# An antibody against LiaR, edit by edit

Let us begin with a glutamate. It sits near the end of a helix in LiaR, a transcriptional regulatory protein from Actinomycetes, and our starting antibody Fv surrounds it with polar groups.

The target: MDGEAAYRPQLGERELRVLRLVAEGYSNSEIAAELGWSEHTVKNALYDLMARLGVRNRAHAAAYAVRNGLI

The starting design: VH: QVQLQESGPGLVKPSETLSLTCSVSGASVGRRSSIWIRQPAGKGLEWIGRFIPGGDFIYNPSLRSRVTMSVDTSKNQFSLKLTSVTAADTAVYYCARRPFGGGGSAGLAYWGQGTLVTVSS VL: DIQMTQSPATLSASVGDRVSITCRASQSIDDFLAWYQQKPGKAPKLLIYKASNLQSGVPSRFSGSGSGSEFTLTISSLQPDDFAIYYCQQLHGDSWTFGQGTKVEIK

This is the structural model for those sequences.
């Protein structure tokens, strides 16, 4: 079977950290505190991440990431 | 409340591996960043590595080639291994943790008592 | 890594004095700075977080100020219990580096 999904978004280390914390149920302020970021930076990173993944909201982002082995 | 306790051998031979465990009580180890920090006698504090909830680790670049950390959620512990030790690795080793709860706090509110590890033949 | 430089290295003062310790970051760390007190043989104790917020249980004579790259810990009226080594720590981004410490001792 050679039909492996070769098309995946390339996510950087920072994006994967955000995605894992979203999947663990963390709020933007909690993510900011754990990563050493401003909350504004978290909001922007999540917005850009959701646009790149083509997902509707943070619950969708987490489900998409798990289903596609991104985290 | 939340308590941290370091454990492990107090004496390690040069070139061998230093192994320490931090036991956490009163909170789940995987829910907040936890850090290993060391302090050589008469010197300042040096962070070693940090566990980030969700399973990632960030290591001090000066130690990265020799450091491994792990988390055991079933035992509620996080651990440190430092390979190829020399006398320069003799220090008091602390584990520390961010407070529980919602946003804003950027300090390490919980510390273990520290454990001295001596590297000597 | 972000370097944290504390000054002075040693501060000699009398009970009742107002003392200040400075911490400078090699680049902006916003307000992601904490201050700790460490007494001989003990783990550090958190005093101030996010540059200016007093940790629960810490006496109000301690205060923190600053943002960006320059921060100050002030003890408004030094008490005998305040002789210790003080450390700043930046918590911005990946590396959470400490300053080198300031020893506060009796004059």
């Amino acid at each position: 079977m050679d039909g492996e999904a070769a098309y995946r978004p390339q996510l950087g280390e920072r994006e994967l950290r955000v995605l894992r914390l979203v999947a663990e149920g963390y709020s933007n302020s909690e993510i900011a505190a754990e990563l050493g970021w401003s909350e504004h930076t978290v909001k922007n990173a999540l917005y850009d991440l959701m646009a790149r993944l083509g997902v509707r909201n943070r619950a969708h982002a987490a489900a998409y990431a798990v289903r596609n082995g991104l985290i | 409340q939340v308590q941290l306790q370091e454990s492990g051998p107090g004496l390690v031979k040069p070139s061998e591996t230093l192994s320490l465990t931090c036991s956490v009580s009163g909170a789940s180890v995987g829910r907040r960043s936890s850090i290993w920090i060391r302090q050589p006698a008469g010197k300042g504090l040096e962070w070693i590595g940090r566990f980030i909830p969700g399973g990632d680790f960030i290591y001090n670049p000066s130690l990265r080639s020799r450091v491994t950390m792990s988390v055991d959620t079933s035992k509620n512990q996080f651990s440190l291994k430092l390979t190829s030790v020399t006398a320069a690795d003799t220090a008091v080793y602390y584990c520390a943790r961010r407070p529980f709860g919602g946003g804003g706090s950027a300090g390490l509110a919980y510390w273990g008592q520290g454990t001295l590890v001596t590297v000597s033949s | 890594d972000i370097q944290m430089t504390q000054s002075p290295a040693t501060l000699s003062a009398s009970v009742g004095d107002r003392v200040s310790i400075t911490c400078r970051a090699s680049q902006s760390i916003d307000d992601f700075l904490a201050w700790y007190q460490q007494k001989p043989g003990k783990a550090p104790k958190l005093l101030i977080y996010k540059a200016s917020n007093l940790q629960s249980g810490v006496p109000s004579r301690f205060s923190g100020s600053g943002s960006g790259s320059e921060f100050t810990l002030t003890i408004s009226s030094l008490q005998p219990d305040d002789f210790a080594i003080y450390y700043c720590q930046q918590l911005h981004g990946d590396s959470w580096t400490f300053g080198q410490g300031t020893k506060v001792e009796i004059k």

Numbering runs sequentially along each chain. Every structure and outcome here is computed, and none has been tested experimentally.

Our glutamate is target E34, held by heavy-chain R32, S33, R50 and R98. Nearby, the target offers acidic E24 and E30, basic R17 and R20, and a loop through G36, W37 and S38. Each round edits the baseline, the best design so far, and is compared with it.

## Heavy-chain I58V and light-chain F32L

Heavy-chain I58, in CDR-H2, rests against target R17, while light-chain F32, in CDR-L1, covers target G36, W37 and S38. We shrink both.

The modelled interface improves, and both edits enter the baseline. V58 only grazes R17, and L32 keeps G36 and W37. Heavy-chain I52 shifts from target L35 to R17, and heavy-chain P53 leaves target Y26. The smaller residues may let the surfaces settle differently, but neither can claim the credit alone.

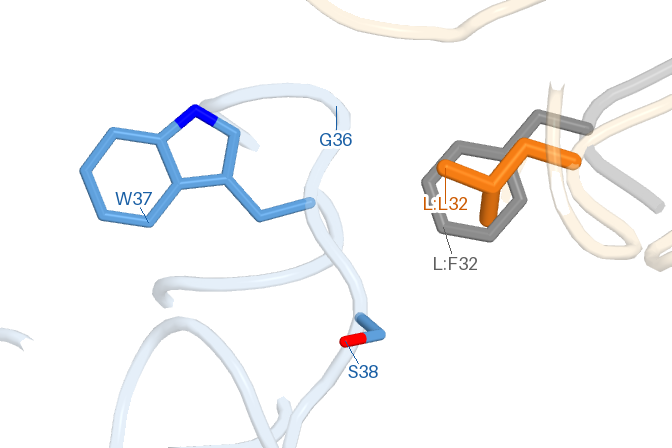
Light-chain F32L beside target G36, W37 and S38, with the old side chain gray, the new one orange and the target blue. In every panel, a dashed line is a polar contact in that particular model; the text counts only contacts that most of the models share.

## Heavy-chain S33A and D56Q

S33, in CDR-H1, hydrogen-bonds to target E34 through backbone and side chain. D56, in CDR-H2, pairs with target R17 but lies near the like-charged E13.

Together, the edits are expected to reduce affinity. A33 retains just the backbone bond, Q56 leans on target R20 without a salt bridge, and heavy-chain R31 loses its bridge to target E24. These losses probably outweigh any relief from repulsion.

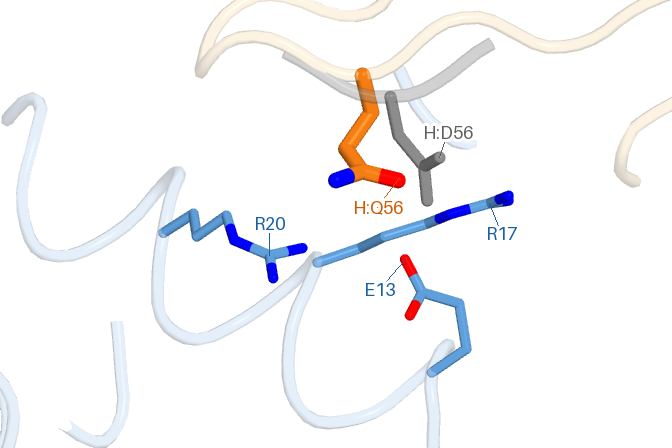
Heavy-chain D56Q with target E13, R17 and R20.

## Heavy-chain R98T and G102S

Now to CDR-H3. R98 lies against target A33 and E34 and forms a salt bridge with the latter; G102 has no steady partner.

The predicted loss is large, and the antibody has no reliable placement. Removing a positive charge beside E34 is a plausible cause, although the serine may contribute.

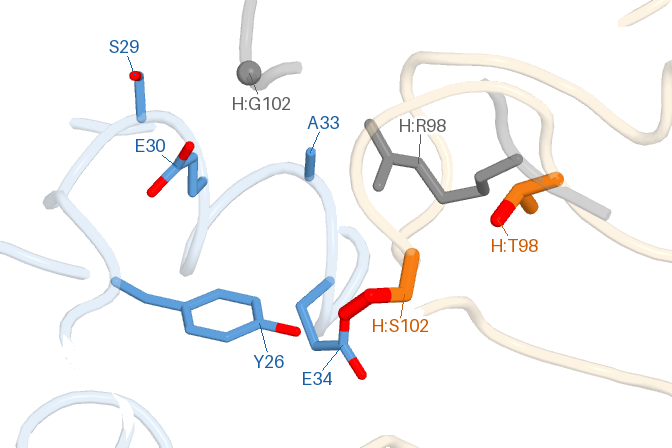
Heavy-chain R98T and G102S with target Y26, S29, E30, A33 and E34.

## Heavy-chain R98T and light-chain N53T

We again replace the arginine that bridges to target E34, this time alongside light-chain N53, a CDR-L2 residue with no lasting contact.

This pair ranks worse. T98 hydrogen-bonds to E34, but a short, neutral side chain seems a poor substitute for arginine's charge and packing. Notice that the complex remains defined, so R98T alone may not explain the previous collapse.

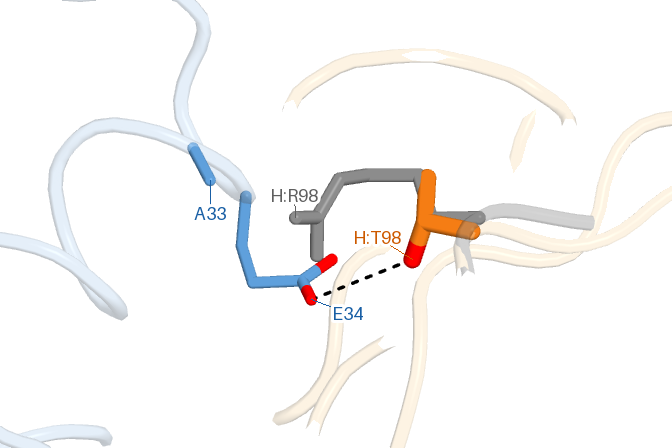
Heavy-chain R98T with target A33 and E34.

## Heavy-chain G102R

What happens if G102, which holds nothing on the target, becomes arginine?

Predicted affinity is essentially unchanged, and we keep the baseline. R102 finds no steady partner either. Positive charge apparently needs to reach an acid to be useful.

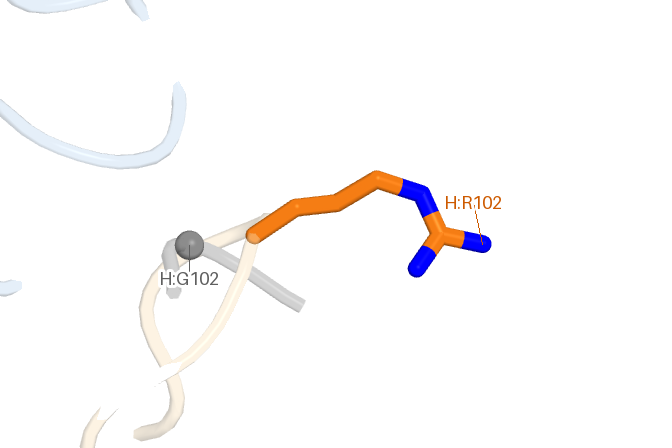
Heavy-chain G102R, with the old binder laid onto the new pose and no target residue close enough to draw.

## Heavy-chain R50K

R50, in CDR-H2, donates a hydrogen bond to the backbone of target E34. Lysine keeps its charge.

The modelled interface deteriorates. K50 makes no stable contact, suggesting that the bond depends on the reach and shape of arginine's guanidinium group.

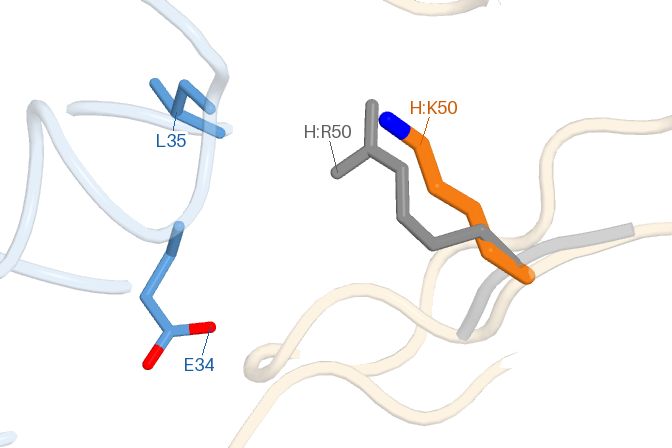
Heavy-chain R50K with target E34 and L35.

## Heavy-chain S33R and light-chain L91Y

Here we enlarge heavy-chain S33, a hydrogen-bond partner of target E34, and light-chain L91, which brushes target G36 from CDR-L3.

The design ranks far worse, with no trustworthy pose. Arginine complements glutamate in principle, but E34 is already closely surrounded, and either larger residue could crowd the interface.

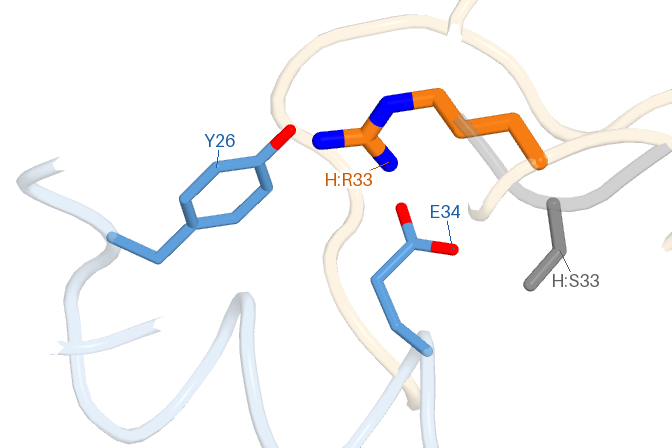
Heavy-chain S33R near target Y26 and E34, with the variant laid onto the earlier design's pose.

## Heavy-chain G102Y and light-chain L32G

Heavy-chain G102, free of steady contacts, gains a ring. Light-chain L32, lying against target G36 and W37, loses its side chain.

A steep predicted loss follows, and the binding arrangement becomes uncertain. Stripping the hydrophobic cover from the target loop is a reasonable suspect, though we cannot clear the tyrosine.

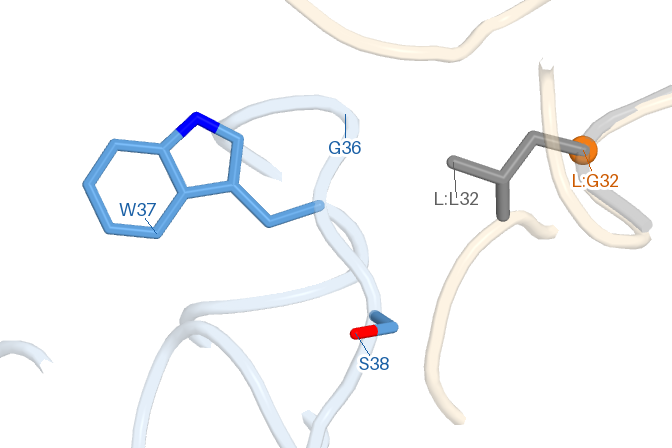
Light-chain L32G near target G36, W37 and S38, with the variant laid onto the earlier design's pose.

## Heavy-chain R50V

We return to R50 and its bond to the target E34 backbone, now trying valine.

This edit is expected to reduce affinity sharply, and no convincing complex emerges. Valine offers neither charge nor a side-chain donor. Taken with lysine, it points to a specific need for arginine.

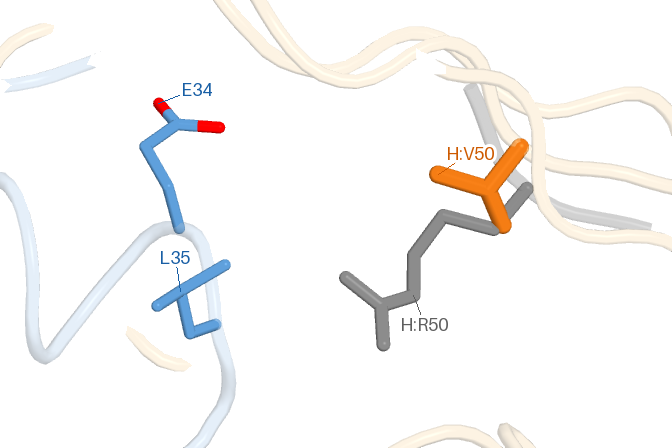
Heavy-chain R50V with target E34 and L35.

## Heavy-chain S34L and S105H

Heavy-chain S34, in CDR-H1, has no regular contact with the target, and S105, in CDR-H3, just skims target A33.

We see a predicted gain, and carry both edits forward. L34 still has no partner, and H105 still only skims A33. The contacts do not explain the result.

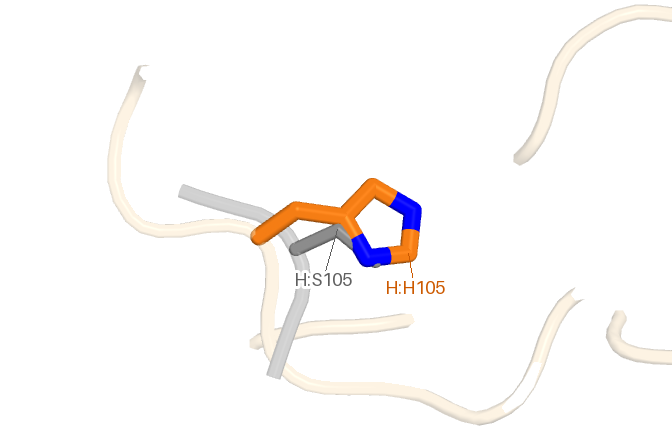
Heavy-chain S105H, with no target residue close enough to draw.

## Heavy-chain I52F and light-chain D94Y

Both positions face target R17: heavy-chain I52 presses against it from CDR-H2, and light-chain D94 forms a salt bridge from CDR-L3.

The modelled interface deteriorates severely, leaving no dependable pose. Aromatic rings can stack with arginine, but here the lost negative charge, the added bulk, or both probably dominate.

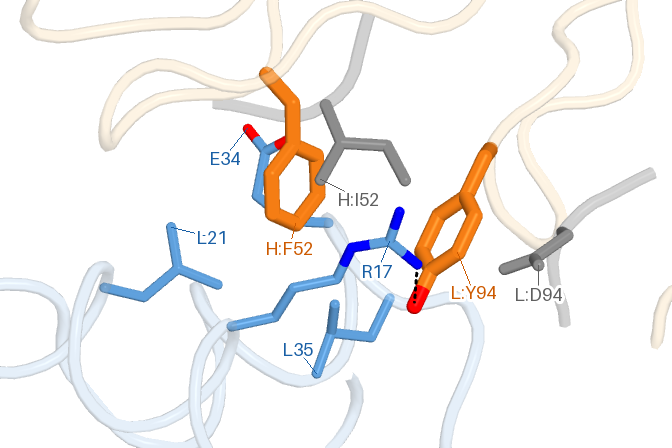
Heavy-chain I52F and light-chain D94Y with target R17, L21, E34 and L35.

## Heavy-chain R98D and G101R

R98, the salt-bridge partner of target E34, turns acidic, while G101, which lightly touches target E30, turns basic.

This combination ranks far worse and cannot be placed with confidence. Aspartate would likely repel E34, and an arginine elsewhere in the loop does not rescue the design.

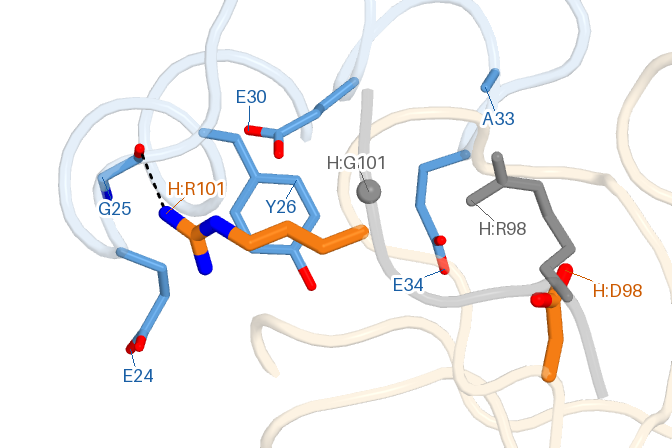
Heavy-chain R98D and G101R with target E24, G25, Y26, E30, A33 and E34.

## Heavy-chain G102P and H105Q

G102 still lacks a steady partner, and H105 grazes target A33. We try proline and glutamine.

The ranking hardly moves, so the baseline stands. P102 brushes target E30, and Q105 grazes A33 as histidine did. Such marginal contacts seem to leave room for variation.

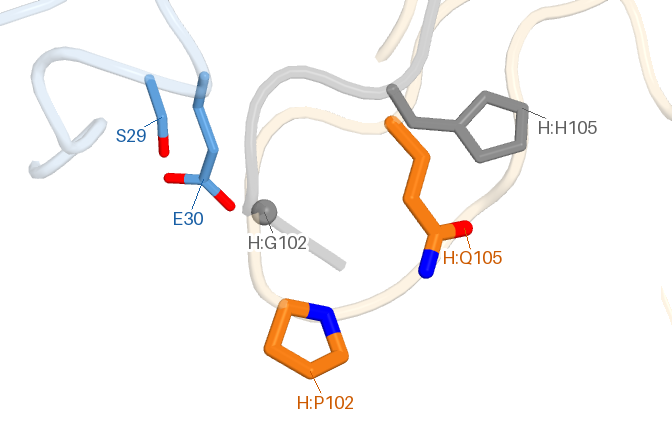
Heavy-chain G102P and H105Q with target S29 and E30.

## Heavy-chain R31V and R32Y

In CDR-H1, R31 bridges to target E24 and hydrogen-bonds through its backbone to target Y26. R32 bridges to target E30 and E34.

The result is a large predicted loss. V31 scarcely reaches Y26, and Y32 holds nothing. Heavy-chain S33 loses its backbone bond to E34, and light-chain L32 leaves target W37. Heavy-chain R50 gains a bridge to E34, and heavy-chain I52 meets target L21 and E34, but these apparently cannot replace the arginines' hold on the acidic patch.

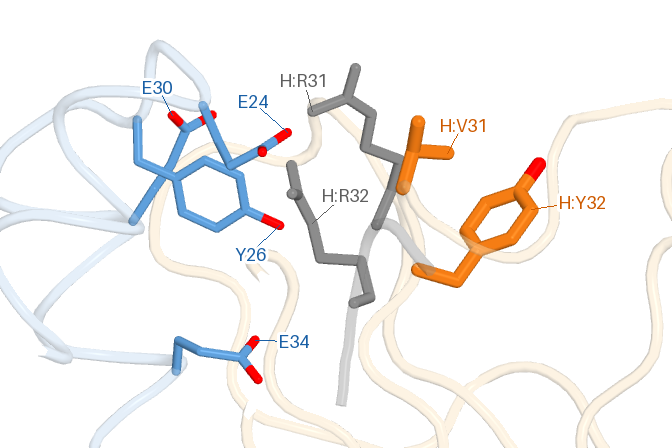
Heavy-chain R31V and R32Y with target E24, Y26, E30 and E34.

## Heavy-chain P53H and light-chain W96I

Heavy-chain P53, in CDR-H2, sits against target E34. Light-chain W96, in CDR-L3, lightly touches target A33, E34 and G36.

Predicted affinity falls steeply, with no well-defined pose. Proline may hold its loop in shape, and tryptophan may support the pairing of the chains; we cannot separate the effects.

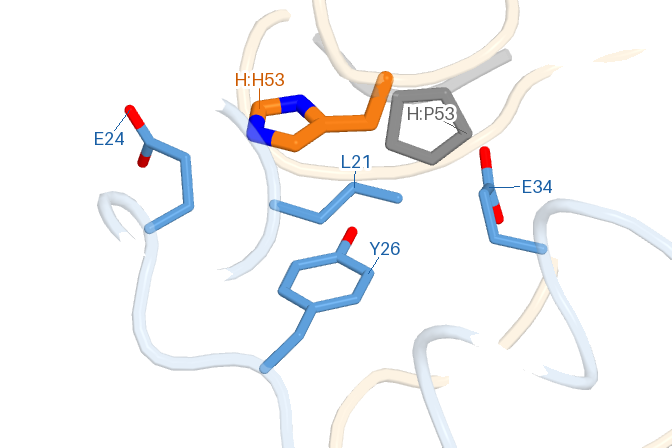
Heavy-chain P53H with target L21, E24, Y26 and E34.

## Heavy-chain F100S

F100, in CDR-H3, has no persistent target contact. We exchange its ring for a small polar side chain.

The edit is expected to enhance affinity, and joins the baseline. S100 has no partner either, but heavy-chain H105 now packs against target A32 and hydrogen-bonds to its backbone, while heavy-chain P53 regains target Y26. Removing the ring may let CDR-H3 settle closer.

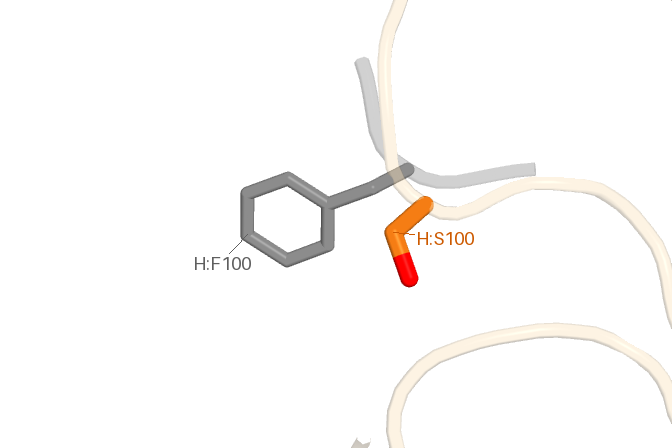
Heavy-chain F100S, with no target residue close enough to draw.

## What LiaR wants from a binder

Our best design carries heavy-chain S34L, I58V, F100S and S105H, plus light-chain F32L. It ranks far better than the start, and its interface is predicted with confidence.

Its sequence: VH: QVQLQESGPGLVKPSETLSLTCSVSGASVGRRSLIWIRQPAGKGLEWIGRFIPGGDFVYNPSLRSRVTMSVDTSKNQFSLKLTSVTAADTAVYYCARRPSGGGGHAGLAYWGQGTLVTVSS VL: DIQMTQSPATLSASVGDRVSITCRASQSIDDLLAWYQQKPGKAPKLLIYKASNLQSGVPSRFSGSGSGSEFTLTISSLQPDDFAIYYCQQLHGDSWTFGQGTKVEIK

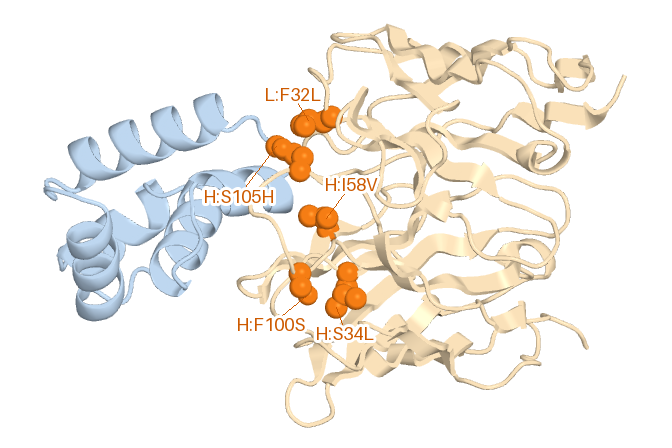
The final complex, with the target pale blue, the binder pale orange and side chains that differ from the start as orange spheres.

The predictions favor heavy-chain arginines at 31, 32 and 98 facing target E24, E30 and E34, with small, polar S33 alongside. The clearest requirement is heavy-chain R50, reaching the E34 backbone. The target's basic patch appears to want acids: heavy-chain D56 for R17 and R20, and light-chain D94 for R17.

Around these charges, the models favor compact packing from heavy-chain I52 and P53 and light-chain L32. Backbone hydrogen bonds complete the fit, from light-chain G93 to target G36 and from heavy-chain G103 and G104 to target S29. CDR-H3 does better with serine than phenylalanine at 100, and its H105 bonds to the backbones of target A32 and W37.

On this evidence, much of it from paired edits, we should avoid removing or reversing the paired charges, crowding E34 or R17, and leaving the target's G36–W37 loop uncovered.